# Design review: an antibody Fv against a DUF3562 domain-containing protein

Target, a DUF3562 domain-containing protein from Actinomycetes: MDRADEMRALTDVRARLQEHFPQLDADVVEAAVRLAHSELTGPVRDFVPVLVEHAARDRLAFAVRDDTGGGGPTPAAATDG

Starting Fv, heavy and light chains: VH: QVQLQQPGAELVKPGASVKLSCKASGYTSPPYSDHWVKQRPGRGLEWIGRIRSDSGSTAYNEKFKSKATLTVDKPSSTAYMALSSLTSADSAVYYCARIEFWLEPGAIYWGQGTTLTVSS VL: QAVVTQESALTTSPGETVTLTCRSSTGALAALGFVNWVQEKPDHLFTGLIGGTSNRIPGVPARFSGSLIGDKAALTITGGQTEDEAIYFCALLAASYWVFGGGTKLTVL

The site was mostly helical. Target D25, D27 and E30 formed an acidic patch facing heavy-chain S33, H35, R50 and R52. Heavy-chain F101 and W102, in CDR-H3, lay along the same helix, with W102 reaching target M7, L10, V33 and R34. The light chain covered target V28, A31, L35, F62 and A63. Residues are numbered sequentially along each chain, not by an antibody scheme.

All structures and binding outcomes here were predicted by computer, and none was measured. Each mutant was built on the current lead, initially the starting Fv, and compared with it.

## Heavy-chain R50F/F101Y

With heavy-chain R50F/F101Y, the Fv was predicted to bind far less readily. R50, in CDR-H2, had formed a salt bridge with target D25, which phenylalanine cannot make. F101 had rested against target D27 and E30, with a backbone hydrogen bond to R34. The mutant could not be placed reliably, so its contacts were unknown, and this pair alone could not apportion the loss.

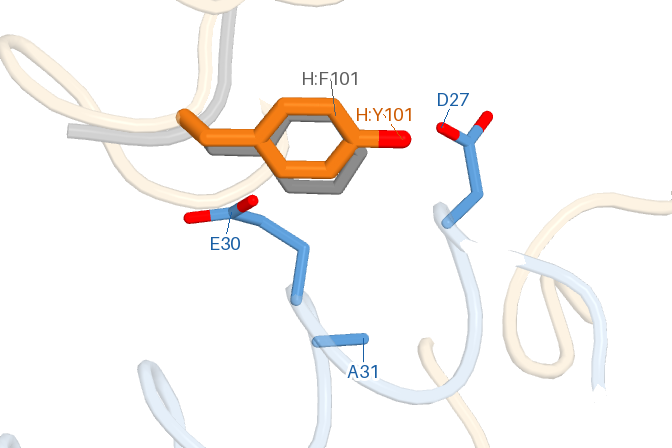
Heavy-chain F101Y laid onto the earlier design's pose near target D27, E30 and A31, with the old side chain gray, the new one orange and target residues blue. Each close-up shows one of several predicted models, with close polar atoms joined by dashes; some don't hold up in repeat predictions, and the text doesn't count them.

## Light-chain G27E/F34L

The light-chain G27E/F34L mutant was expected to bind about as strongly as the current lead, and was not kept. Both positions lie in CDR-L1. G27 had only grazed target D66, and glutamate put a like charge near it. F34 had covered target A31 and L35, whereas the smaller leucine reached only A31.

Elsewhere, heavy-chain F101 gained contact with target A31, and light-chain A95 formed a backbone hydrogen bond with target D25. These gains may have offset the costs, or both positions may simply have been tolerant.

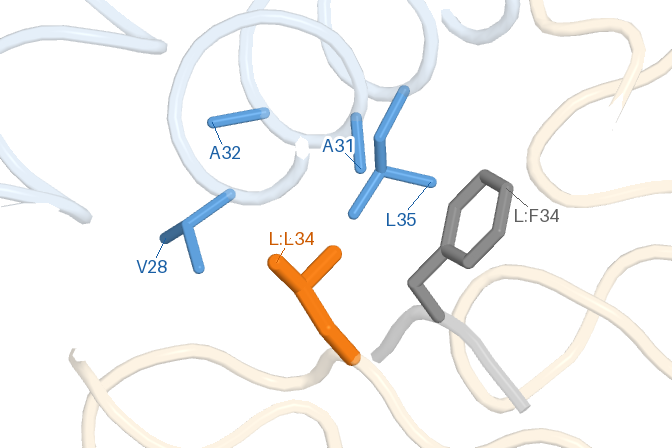
Light-chain F34L with target V28, A31, A32 and L35.

## Heavy-chain F101Y

Against the current lead, heavy-chain F101Y alone likely lost on binding. No dependable pose emerged. Tyrosine adds only a hydroxyl, so the space beside target D27 and E30 may have lacked room for it or a suitable partner. The predicted loss was smaller than with R50F/F101Y, suggesting that R50F had carried a cost of its own.

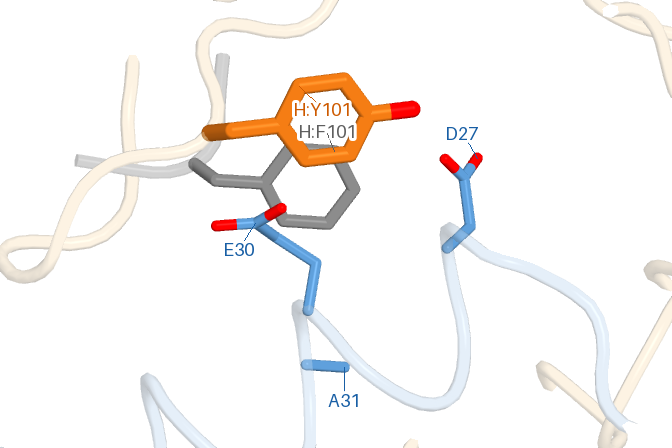
Heavy-chain F101Y laid onto the earlier design's pose near target D27, E30 and A31.

## Heavy-chain R50P, light-chain F34Y

Carrying heavy-chain R50P and light-chain F34Y, the Fv bound much less readily in the model, and its placement was uncertain. Proline removed the charge that had paired with target D25 and could also have strained the antibody's strand. Tyrosine added a polar group to a ring that had faced nonpolar target A31 and L35. Either change could have contributed.

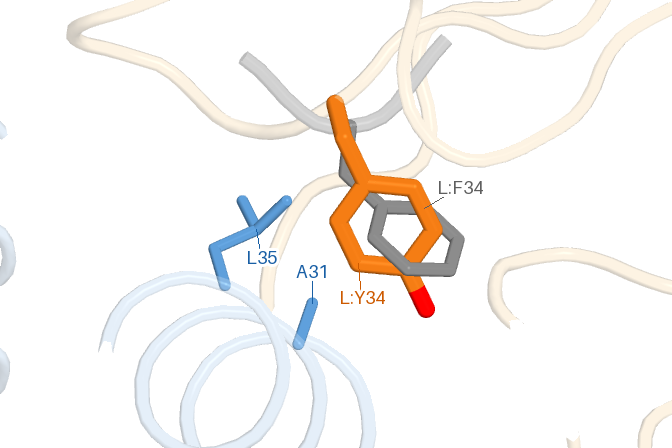
Light-chain F34Y laid onto the earlier design's pose near target A31 and L35.

## Heavy-chain R50T, light-chain G52S

Predicted binding for heavy-chain R50T with light-chain G52S was far weaker than for the current lead, again without a trustworthy pose. Threonine is short and neutral, and cannot replace the salt bridge to target D25. G52, in CDR-L2, had only brushed target L35.

Aromatic, cyclic and small polar replacements for R50 had now all accompanied large losses. The missing positive charge was the simplest shared explanation, although each came with a second mutation.

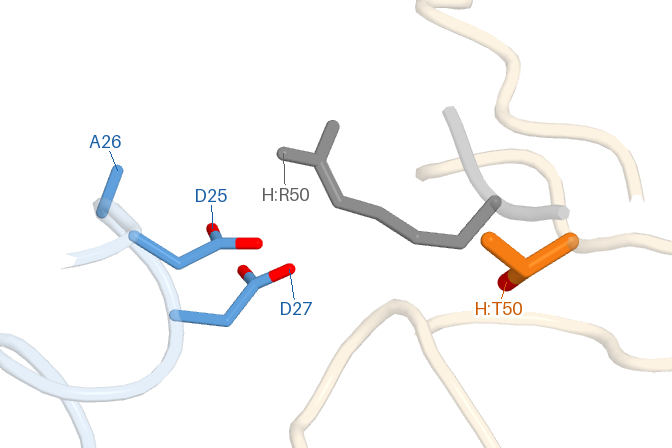
Heavy-chain R50T with target D25, A26 and D27.

## Light-chain L93F

Light-chain L93F was likely a loss on binding against the current lead. L93, in CDR-L3, had fitted against target D27 and V28. The modelling did not settle on a position for the mutant, but a larger, rigid ring may have crowded a spot that suited leucine.

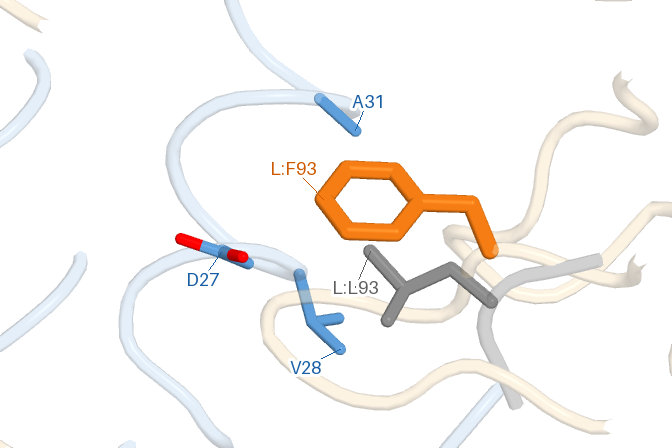
Light-chain L93F laid onto the earlier design's pose near target D27, V28 and A31.

## Heavy-chain S33Y/P105Q

With heavy-chain S33Y/P105Q, the Fv was expected to bind far less readily. S33, in CDR-H1, had hydrogen-bonded to target D27, and P105, in CDR-H3, had leaned on target R34. No reliable complex was obtained. Tyrosine carries its hydroxyl much farther out than serine and may not have fitted, while losing proline may have loosened the loop.

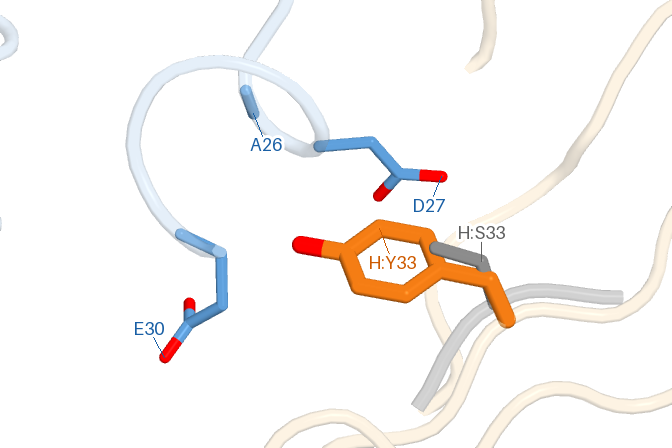
Heavy-chain S33Y laid onto the earlier design's pose near target A26, D27 and E30.

## Light-chain V35L/S96R

The light-chain V35L/S96R mutant was predicted to bind far more strongly than the current lead, and replaced it. Position 35, in CDR-L1, made no consistent target contact with either side chain. In CDR-L3, S96 had scarcely reached target D25 and V28, whereas arginine lay against target Q23 and hydrogen-bonded to its backbone. Light-chain A95 gained a backbone hydrogen bond with target D25, while light-chain L32 lost one to target R59.

A long, positive side chain plausibly suited this acidic edge of the site. However, V35L could have helped indirectly by adjusting the loops, and neither mutation was tested alone.

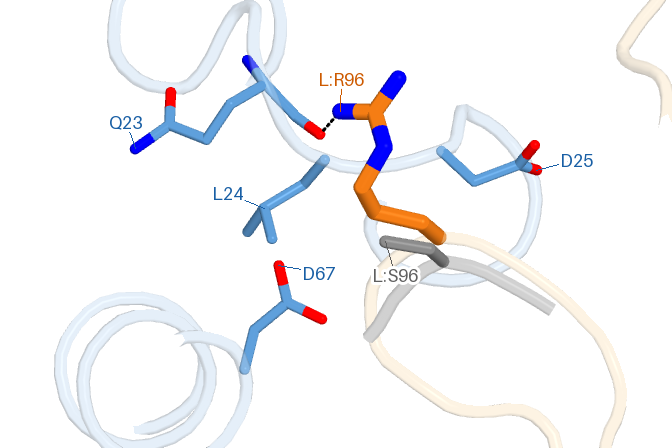
Light-chain S96R with target Q23, L24, D25 and D67.

## Light-chain A95P

Against the current lead, light-chain A95P likely won on binding, and it was carried forward alongside V35L/S96R. Proline kept alanine's backbone hydrogen bond with target D25 but gave up its contact with D67. Two backbone hydrogen bonds appeared elsewhere, from heavy-chain L103 to target R34 and from light-chain A31 to target R59. Since proline restricts the backbone, it may have held CDR-L3 in a shape that seated both chains better.

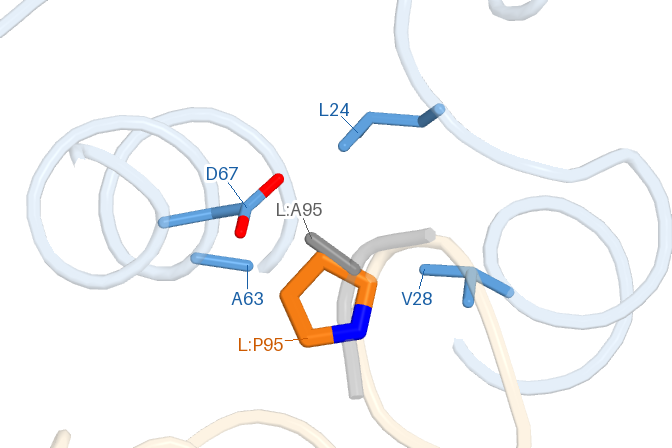
Light-chain A95P with target L24, V28, A63 and D67.

## Heavy-chain S33T, light-chain G27R

Given heavy-chain S33T and light-chain G27R, the Fv was computed to bind much less readily. Threonine retained the hydrogen bond to target D27 and added packing against it. Arginine, like the glycine before it, made only marginal contact with target D66 and formed no salt bridge.

The Fv shifted, however, and target R34 lost both its backbone hydrogen bond from heavy-chain L103 and a salt bridge with heavy-chain E104. Threonine's extra methyl may have displaced the helix, though G27R could not be excluded as the cause.

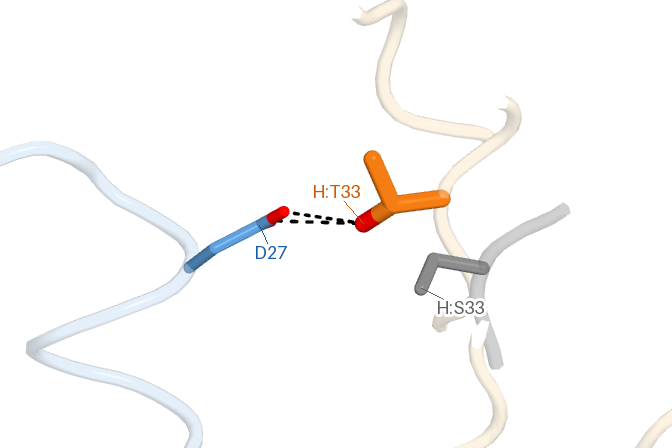
Heavy-chain S33T with target D27.

## Heavy-chain P31W/A59D

The heavy-chain P31W/A59D mutant had far weaker predicted binding than the current lead, and its pose was unresolved. P31, in CDR-H1, had sat against target R14, and tryptophan would add considerable bulk while freeing the backbone. A59, in CDR-H2, had been just within reach of target D25, where aspartate could repel the target or compete for heavy-chain R50. Their separate effects were unknown.

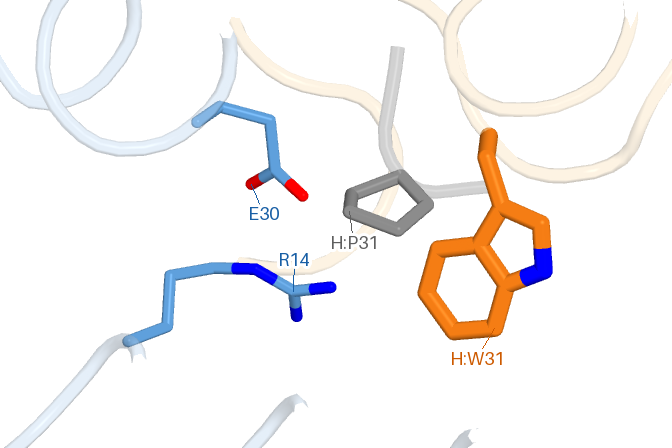
Heavy-chain P31W laid onto the earlier design's pose near target R14 and E30.

## Heavy-chain P31N, light-chain L32I

Compared with the current lead, heavy-chain P31N with light-chain L32I likely lost on binding. Asparagine gave up proline's contact with target R14 and only skimmed E30. Isoleucine, in CDR-L1, kept leucine's contacts with target V28 and A63 and added R59 and L60, yet that broader packing did not yield a net gain. Both replacements of P31 had accompanied losses, consistent with a role for its compact, rigid ring, though neither was isolated.

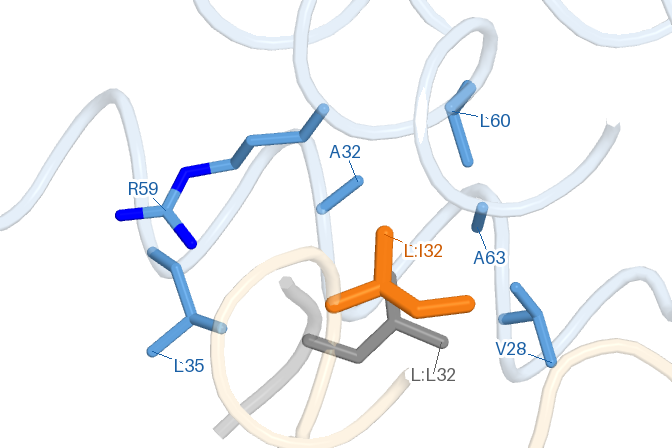
Light-chain L32I with target V28, A32, L35, R59, L60 and A63.

## Heavy-chain R52V

With heavy-chain R52V alone, the Fv was predicted to bind far less readily and could not be positioned with confidence. R52, in CDR-H2, had formed salt bridges with target D27 and E30 and lain against A26. Valine has neither the reach nor the charge for that role. Any relief from removing a positive charge near target R14 was apparently much smaller than the cost.

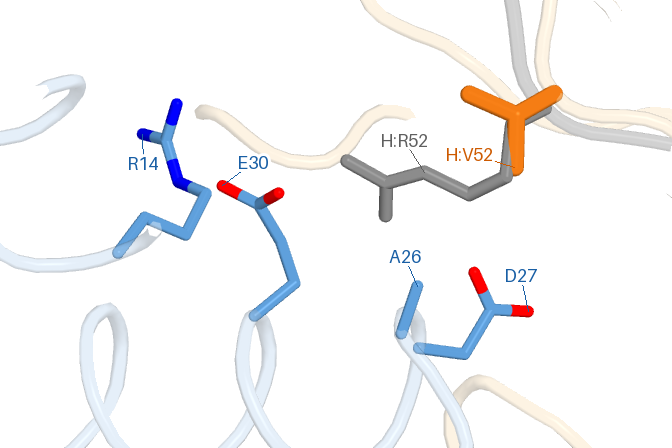
Heavy-chain R52V laid onto the earlier design's pose near target R14, A26, D27 and E30.

## Light-chain A31Q

The light-chain A31Q mutant bound less strongly than the current lead in the prediction. Glutamine, in CDR-L1, kept alanine's contact with target F62 but lost the backbone hydrogen bond to R59. The pose moved, and heavy-chain L103 and E104 again lost their bonds to target R34. A longer side chain here probably disturbed the seating of the whole Fv.

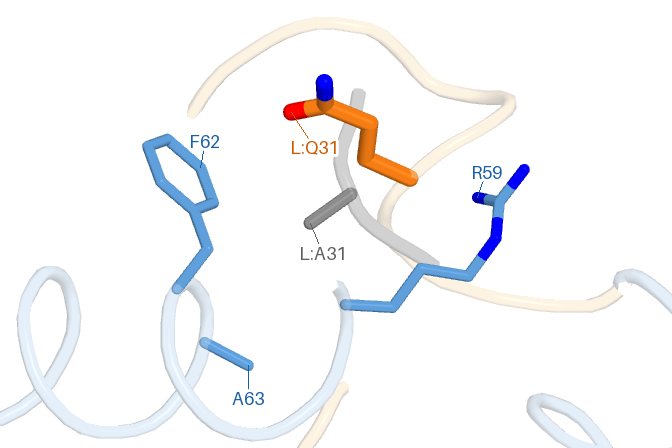
Light-chain A31Q with target R59, F62 and A63.

## Heavy-chain F101K

Against the current lead, heavy-chain F101K likely lost heavily on binding, and gave no credible pose. F101 had packed against target D27, E30 and A31, with its backbone bonded to R34. Lysine might seem a natural partner for those acids, but heavy-chain R52 already engaged both. Together with F101Y, this suggested that the position needed a nonpolar ring more than another polar group.

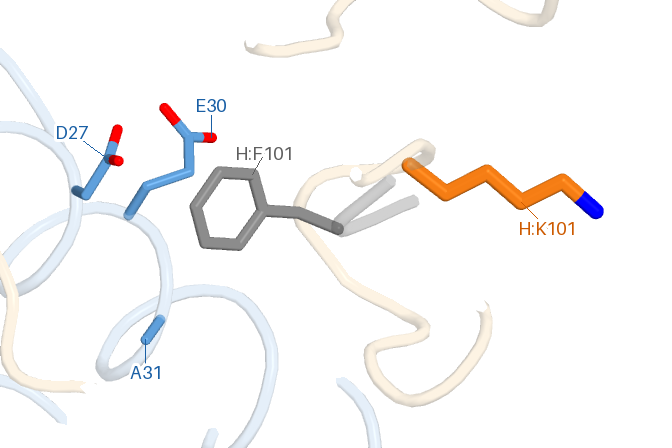
Heavy-chain F101K laid onto the earlier design's pose near target D27, E30 and A31.

## The final design and what the target favored

The best design carried light-chain V35L/A95P/S96R and an unchanged heavy chain: VH: QVQLQQPGAELVKPGASVKLSCKASGYTSPPYSDHWVKQRPGRGLEWIGRIRSDSGSTAYNEKFKSKATLTVDKPSSTAYMALSSLTSADSAVYYCARIEFWLEPGAIYWGQGTTLTVSS VL: QAVVTQESALTTSPGETVTLTCRSSTGALAALGFLNWVQEKPDHLFTGLIGGTSNRIPGVPARFSGSLIGDKAALTITGGQTEDEAIYFCALLAPRYWVFGGGTKLTVL

It was predicted to bind far better than the starting Fv, with a moderately confident interface. In this final model, light-chain R96 formed a salt bridge with target D67 instead of its earlier contact with Q23, so its exact partner was uncertain.

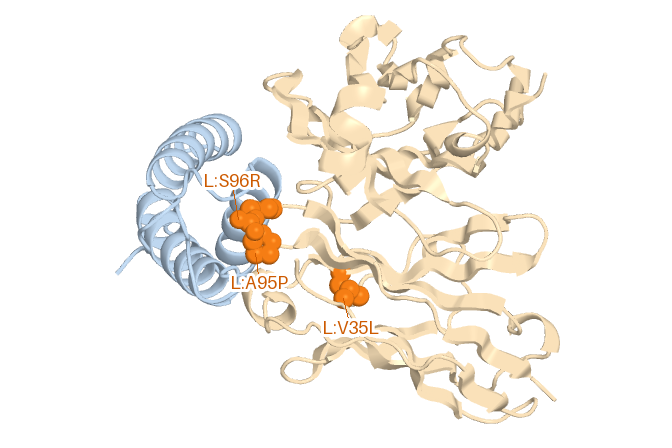
The whole final complex, with the target pale blue, the binder pale orange and side chains that differ from the start as orange spheres.

The predictions favored long, positive side chains facing the acidic patch: heavy-chain R52 for target D27 and E30 and, on less direct evidence, R50 for D25. Target D27 also took hydrogen bonds from heavy-chain S33 and H35, with the small serine apparently the safest choice at 33. Beside these, the models favored a nonpolar ring at heavy-chain 101. Heavy-chain W102, never varied, covered target M7, L10, V33, R34 and H37, while L103 and E104 held R34.

On the light chain, the predictions favored a small residue at 31, leucine at 93, a rigid proline at 95 and probably arginine at 96. They argued against removing the CDR-H2 arginines, making heavy-chain 101 polar, enlarging light-chain 31 or 93, or accepting extra local contacts at the expense of the bonds to target R34.